Designing a minibinder against CheD

The target is the bacterial probable chemoreceptor glutamine deamidase CheD.

Target sequence: MPIFIGVGEFGVSNRIGEVLKTMALGSCIAVIALAPQKGVAGLLHIQLPESSINPGLAADKPGMFADTGIPLLLQLLQQAGCSQKELTIKLAGAAQILDPNNTFSIGKRNYLATKKFLWANRLFPKPEDVGGNFSRTVVLTVGQEKVLLSCPSRGEWVF

Starting binder: MREKYRKMFEALERMIEEGESPSDIYGFLLLLISEAEEDGVEDEEFKRSLRRFKRRYEEYKRRNQ

Folding the sequences together gives this model.
Amino acid sequence: MPIFIGVGEFGVSNRIGEVLKTMALGSCIAVIALAPQKGVAGLLHIQLPESSINPGLAADKPGMFADTGIPLLLQLLQQAGCSQKELTIKLAGAAQILDPNNTFSIGKRNYLATKKFLWANRLFPKPEDVGGNFSRTVVLTVGQEKVLLSCPSRGEWVF
Amino acid sequence: MREKYRKMFEALERMIEEGESPSDIYGFLLLLISEAEEDGVEDEEFKRSLRRFKRRYEEYKRRNQ
């Protein structure tokens, strides 16, 4: 049974073979942290770029925002025994969906904010599968380096 | 009310009409509110539009739970 990481949620697993999964990402962005040599992985589902948008929500659900969620994910990974050198960081999502006229630009803002706060922690995501106008479901398995993405209209692929 | 915010409300209304998830719509609503606060928006047309949309959103959310 997969562990579902909903909007503004995050988790770390040290159980090799355990599956972490988002549901379809639109403008949200997933931060994927992999340490296969340690048998650890983490997943964070960010909806909004920064906590100043709603400080009360950030206090209640810090995973909603890049600036509060990223440090918490990293803290859990450190508690699981992972150094930053052991992490491969991947990004997925941040599409222009629900906002075709780019009225809000949440996807672009989420991407830029996520990169900013990862860089502040000296983390440089590689690879990235972001943007476009389609949804992405993320499936990762603890112990593996490849991550499965899917979209109903595009099928499945790995990155 | 500034055209920017009129367009934002129109986009939010379309998201409801198209059956988008309440969680996604809420994120866009929070961004709209945050930008209005930064711009110092005080006009009554904006306030009425926001109250009207919040009521519609809460009804939509209830139906989709």

All structures and outcomes here are computational: prediction, rather than experiment, decides each one.

What happens when the first trial makes the binder edits Ala11→Ile/Phe28→Tyr?

Result: Predicted binding is much stronger, and both edits enter the parent sequence. In the binder's first helix, Ala11 only grazes target Phe104, whereas the larger isoleucine rests against both Thr103 and Phe104. In the second helix, Tyr28 keeps the old ring's contacts with target Phe104 and Ile106, gives up those with Leu98 and Asp99, and hydrogen-bonds to the Ile97 backbone. Binder Glu18 and Leu32 also join the interface, while Asp24 leaves target Leu98. Fuller nonpolar packing and a partner for the new hydroxyl could both contribute.

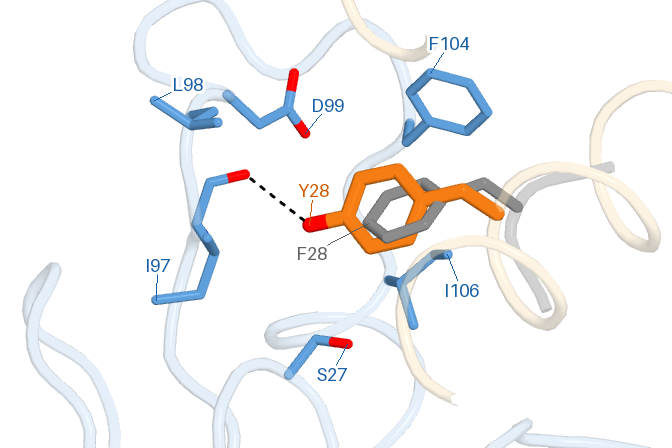
Phe28→Tyr near target Ile97, Phe104 and Ile106, with the old side chain gray, the new one orange and target residues blue. Here and below, any dashes link polar atoms that lie close in one sampled model; the text follows the consensus of the predictions, so the two can differ.

How does the binder respond to Tyr26→Glu/Leu31→Tyr/Tyr57→Phe?

Result: The calculation strongly disfavors the combination. Binder Leu31, in the second helix, lies against target Ile53, Ile106 and Arg109, while Tyr26 and the third helix's Tyr57 have no lasting target contact. The variant cannot be placed reliably on the target, so there are no new contacts to tell us which edit is responsible.

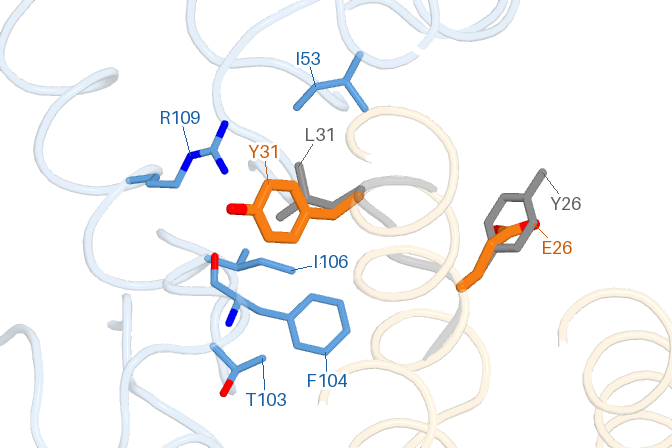
Leu31→Tyr and Tyr26→Glu overlaid on the parent's pose, with target Ile53, Ile106 and Arg109.

What about Lys7→Ser/Leu31→His?

Result: This pair is predicted to be highly deleterious, and no dependable complex emerges. Lys7, in the binder's first helix, merely brushes target Thr103. Leu31 is more involved, and a polar histidine may be a poor partner for target Ile53 and Ile106, although the serine's effect is not tested separately.

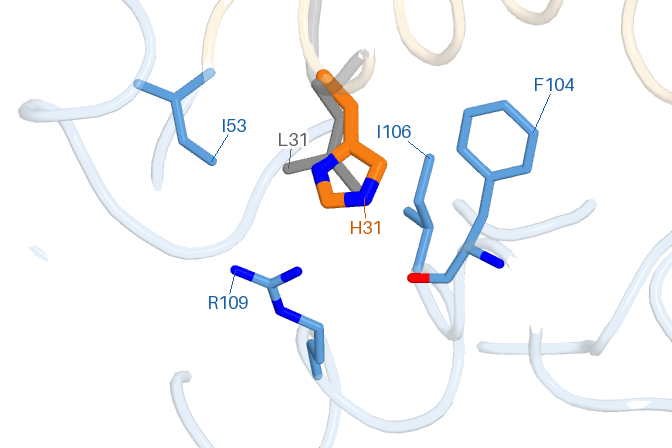
Leu31→His overlaid on the parent's pose, beside target Ile53, Ile106 and Arg109.

What follows from Tyr28→Arg/Leu32→Ile in the second helix?

Result: Predicted binding is much weaker. Binder Arg28 still meets target Phe104 and Ile106 and hydrogen-bonds to the backbone of Leu98 as well as Ile97. Ile32 touches target Phe104, as leucine did. The contacts alone do not explain the drop. Placing a charge among nonpolar groups may be costly, and isoleucine generally suits a helix less well than leucine.

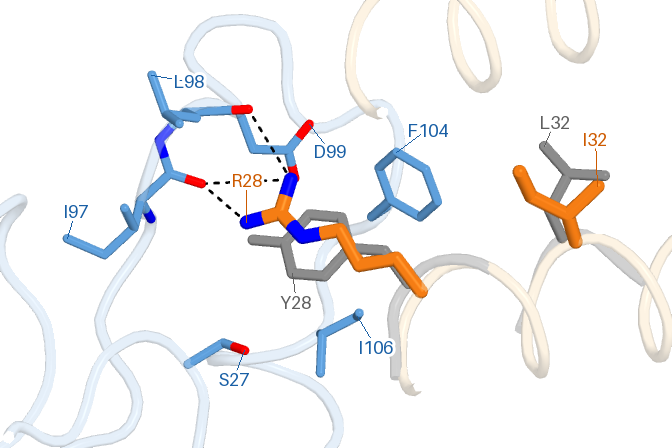
Tyr28→Arg and Leu32→Ile near target Ile97, Leu98, Phe104 and Ile106.

Where does Leu12→Phe/Asp24→Ala lead?

Result: The edits are heavily disfavored by the calculation. In the parent, first-helix Leu12 just reaches target Phe104, and second-helix Asp24 skims target Cys28 and Gln47. Such light contacts do little to explain why the variant's placement becomes uncertain. The bulkier ring might disturb the binder's own packing.

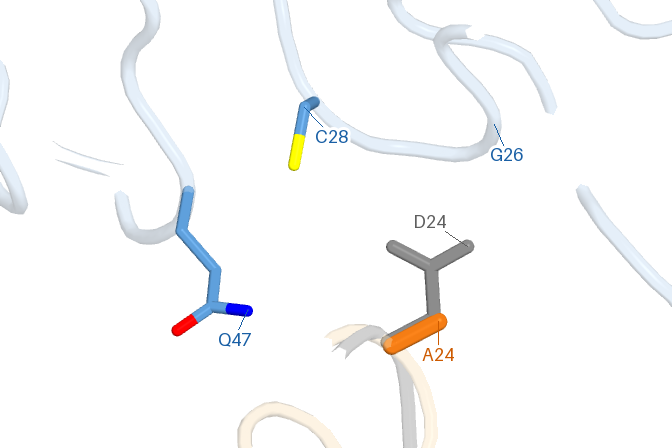
Asp24→Ala overlaid on the parent's pose, near target Gly26, Cys28 and Gln47.

How does Arg14→Gly/Glu20→Arg compare with the parent?

Result: It is predicted to bind far more weakly, with no trustworthy bound arrangement. Binder Arg14 grazes target Leu98, and Glu20, in the loop after the first helix, leans on the same residue. Glycine tends to destabilize helices and the loop edit reverses a charge, so either could unsettle this part of the binder.

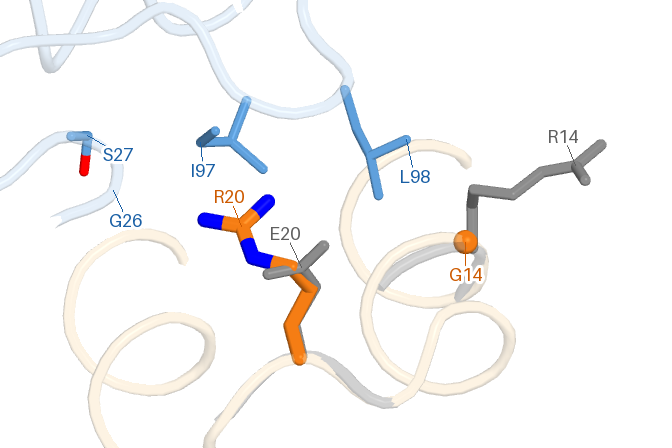
Glu20→Arg and Arg14→Gly overlaid on the parent's pose, near target Ile97 and Leu98.

What is the effect of Leu31→Tyr/Glu35→Leu/Glu38→Lys, all in the second helix?

Result: The combination is predicted to be beneficial and becomes the parent sequence. Binder Tyr31 retains leucine's contacts with target Ile53, Ile106 and Arg109, reaches Phe104, and hydrogen-bonds to Arg109. Leu35 gives up the glutamate's salt bridge to that arginine and makes no lasting target contact, while Lys38 newly brushes target Ser52. Binder Tyr28 loses its bond to the Ile97 backbone.

Tyrosine plausibly suits a site that mixes nonpolar surface with an arginine. Yet the same edit was part of the second trial's large decline, so its companions evidently matter.

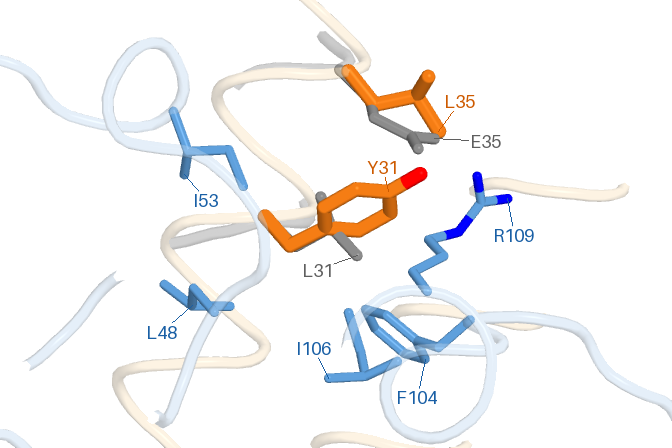
Leu31→Tyr and Glu35→Leu near target Ile53, Phe104, Ile106 and Arg109.

What does the calculation make of Ser23→Glu/Asp24→Val/Tyr28→Leu?

Result: It disfavors them by a wide margin. Binder Glu23 keeps the backbone hydrogen bond to target Gln47, and Val24 adds one through its own backbone. Leu28 still touches target Phe104 and Ile106 but loses the tyrosine's contact with Ser27. Elsewhere, binder Ile11 gains target Asp99, Leu30 shifts from Leu48 to Asn54, and Glu20 leaves Leu98. The fit seems to rearrange, perhaps because leucine cannot fill the ring's place.

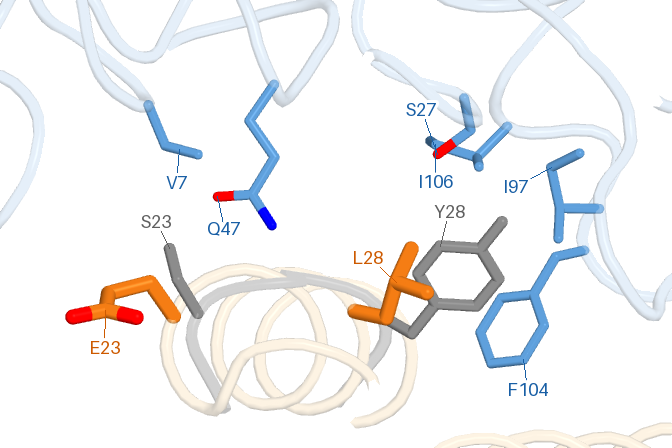
Tyr28→Leu and Ser23→Glu with target Ser27, Gln47, Phe104 and Ile106.

Suppose the edits are Ile11→Ala/Ser23→Glu: what then?

Result: Predicted binding falls sharply. Binder Ala11 only skims target Thr103 and Phe104, where isoleucine sat firmly, although Met15 now meets Phe104. Glu23 keeps its backbone bond to target Gln47 and adds contact with Val7. Lost packing at position 11 would agree with the first trial, but Glu23 appeared in the previous decline too and may share the blame.

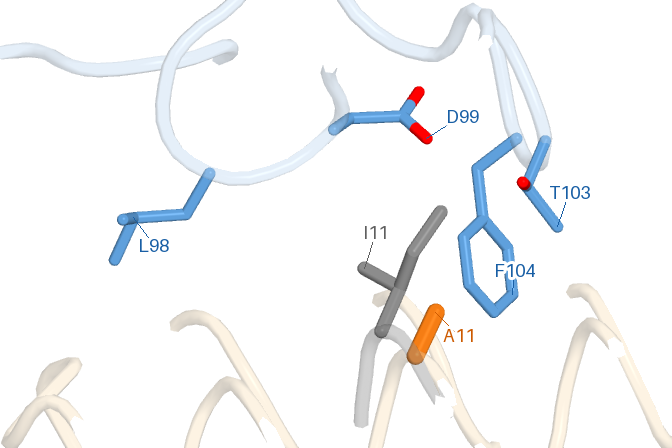
Ile11→Ala beside target Thr103 and Phe104.

How does Ile11→Met/Leu30→Gln fare?

Result: A large deleterious effect is predicted, and the binder finds no convincing position. Both edits replace nonpolar contacts, those of binder Ile11 with target Thr103 and Phe104 and of second-helix Leu30 with target Leu48. Methionine is more flexible than isoleucine and glutamine more polar than leucine, so either might loosen the fit.

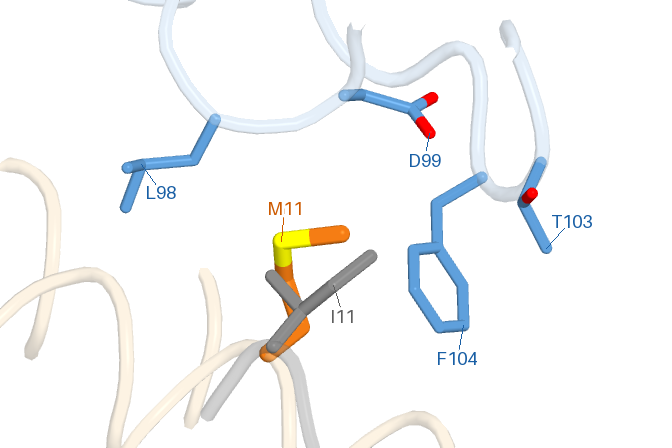
Ile11→Met with target Leu98, Asp99, Thr103 and Phe104.

What comes of Lys4→Leu/Met8→Tyr in the first helix?

Result: The pair is strongly disfavored. Binder position 4 still grazes target Thr103, and Tyr8 lies against Thr103 and Phe104 just as methionine does. With the partners unchanged, the contacts offer no explanation for the loss.

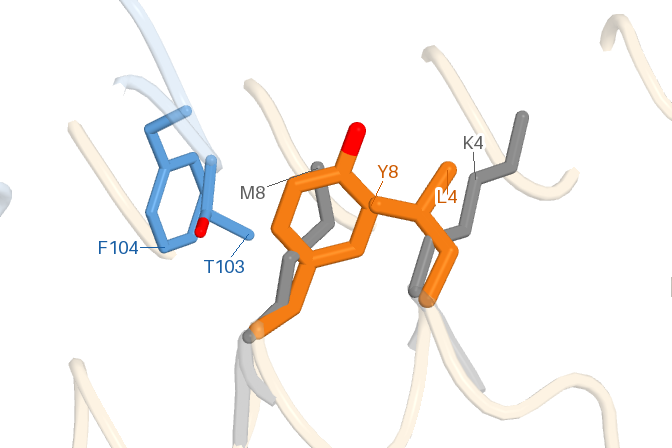
Met8→Tyr and Lys4→Leu beside target Thr103 and Phe104.

What should we expect from Ile11→Tyr/Ser23→Leu?

Result: Predicted binding is far weaker, and the modelled complex is unreliable. Tyrosine may be too bulky where binder Ile11 meets target Thr103 and Phe104. Ser23 bonds to target Gln47 through its backbone, which leucine could do in principle, but a larger side chain might crowd that approach.

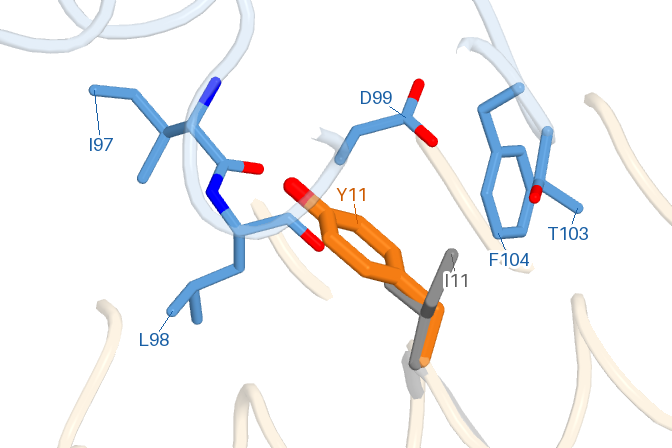
Ile11→Tyr overlaid on the parent's pose, near target Leu98, Thr103 and Phe104.

What does Glu20→Lys/Gly27→Leu do?

Result: The calculation weighs heavily against it and yields no secure placement. Binder Gly27, in the second helix, lies close to target Gln47 and Leu48, where there may be no room for leucine. Lys20 also repeats the charge reversal tried earlier beside target Leu98, so the cause remains open.

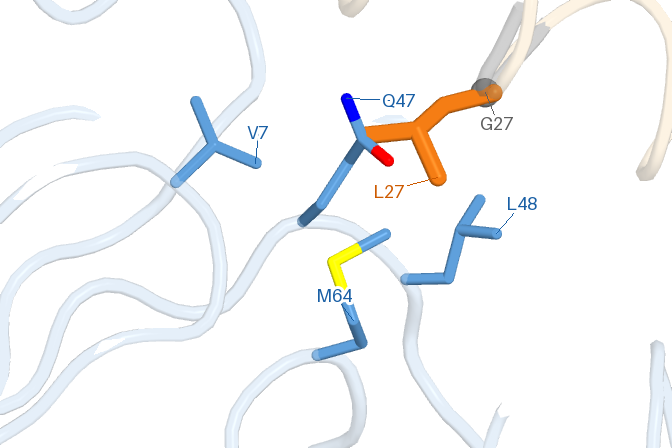
Gly27→Leu overlaid on the parent's pose, near target Val7, Gln47 and Leu48.

How do the neighboring edits Leu30→Ile/Tyr31→His turn out?

Result: They are predicted to be very deleterious. Binder Ile30 preserves the contact with target Leu48. His31 keeps target Phe104, Ile106 and the hydrogen bond to Arg109 but loses Ile53, while binder Tyr28 regains its bond to Ile97. These small shifts hardly account for the outcome. Both histidine variants at position 31 fare poorly, which suggests that this site prefers a more hydrophobic side chain.

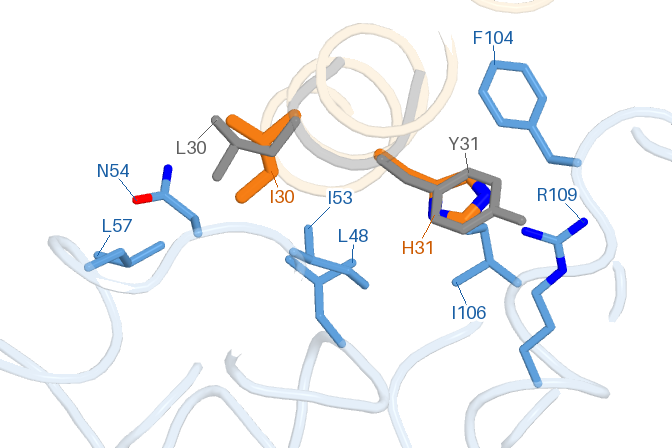
Tyr31→His and Leu30→Ile with target Leu48, Ile53, Phe104 and Arg109.

What happens with Asp24→Glu/Tyr26→Glu in the second helix?

Result: The calculation favors this pair, and both edits join the parent sequence. Binder Asp24 only brushes target Val7, Cys28 and Gln47. Glutamate, one carbon longer, settles against Gly26, Ser27 and Ile97 and hydrogen-bonds to both the backbone and side chain of Ser27. Binder Glu26 lightly touches target Gln47, which the tyrosine did not, and Tyr28 trades its Ser27 contact for the bond to Ile97.

The extra reach probably brings the carboxylate to its partners, though Glu26 may contribute. Two of the second trial's edits have now been accepted, which points to Tyr57→Phe or the earlier sequence context as the trouble there.

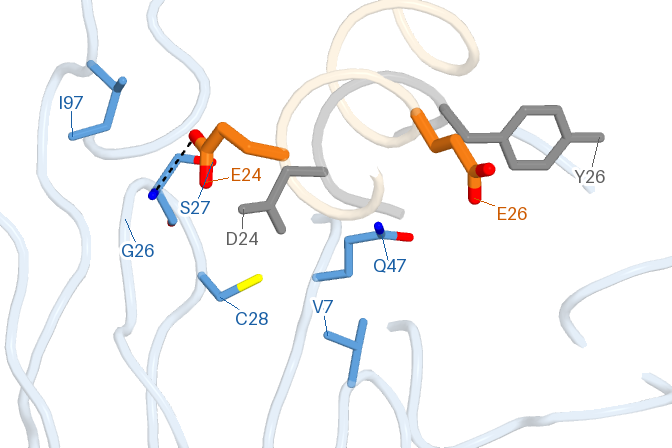
Asp24→Glu and Tyr26→Glu near target Gly26, Ser27, Gln47 and Ile97.

How does the design respond to Leu12→Phe/Arg14→Ser/Lys38→Glu?

Result: Predicted binding drops steeply, leaving no credible pose. In the parent, binder Leu12 rests on target Phe104, Arg14 grazes Leu98, and Lys38 has no persistent partner. Phe12 has now appeared in two poor variants, consistent with crowding, but both also carry other edits, and both replacements of Arg14 accompany declines too.

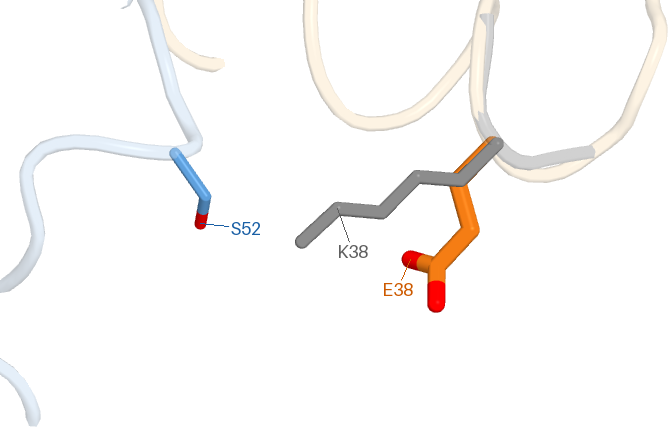
Lys38→Glu overlaid on the parent's pose, near target Ser52.

And what of Lys4→Arg/Glu20→Trp/Glu24→Ser?

Result: This set is predicted to be strongly deleterious, and its position on the target is uncertain. Binder Lys4 has only a glancing contact with target Thr103, and arginine preserves its charge. More likely, serine is too short to reproduce Glu24's bonds to target Ser27, or tryptophan is awkward in the loop beside target Leu98.

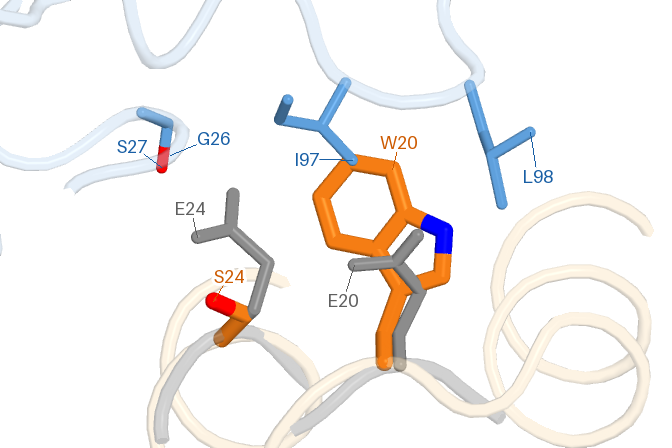
Glu24→Ser and Glu20→Trp overlaid on the parent's pose, near target Ser27, Ile97 and Leu98.

The best design overall carries Ala11→Ile/Asp24→Glu/Tyr26→Glu/Phe28→Tyr/Leu31→Tyr/Glu35→Leu/Glu38→Lys. Its interface is modelled with confidence, and its predicted binding is much stronger than that of the starting binder.

Final sequence: MREKYRKMFEILERMIEEGESPSEIEGYLLYLISLAEKDGVEDEEFKRSLRRFKRRYEEYKRRNQ

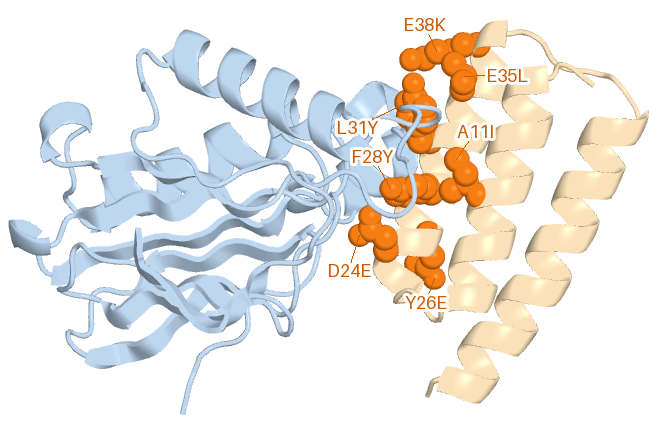
The final complex, with the target pale blue, the binder pale orange and side chains that differ from the start as orange spheres.

What, then, does CheD want from a binder? The predictions favor nonpolar packing around the target's Thr103 and Phe104 loop, supplied by binder Met8, Ile11, Leu12 and Leu32. They favor tyrosines at binder positions 28 and 31, whose rings meet target Phe104 and Ile106 while hydrogen-bonding to the Ile97 backbone and Arg109, respectively. A glutamate at position 24 reaches target Ser27, and the backbone of Ser23 bonds to target Gln47. Binder Met15, Glu18 and Glu20 cover target Leu98, with Leu30 against Leu48 and Ser34 against Ile53. The starting salt bridge to Arg109 appears dispensable.

The predictions disfavor variants with alanine, methionine or tyrosine at binder position 11, arginine or leucine at 28, histidine at 31, or alanine, valine or serine at 24. They also disfavor those with added bulk at 8, 12, 23 or 27, or with Arg14, Glu20 or Leu30 replaced. Because every trial combines edits, each of these preferences is an inference about a residue in the company of others.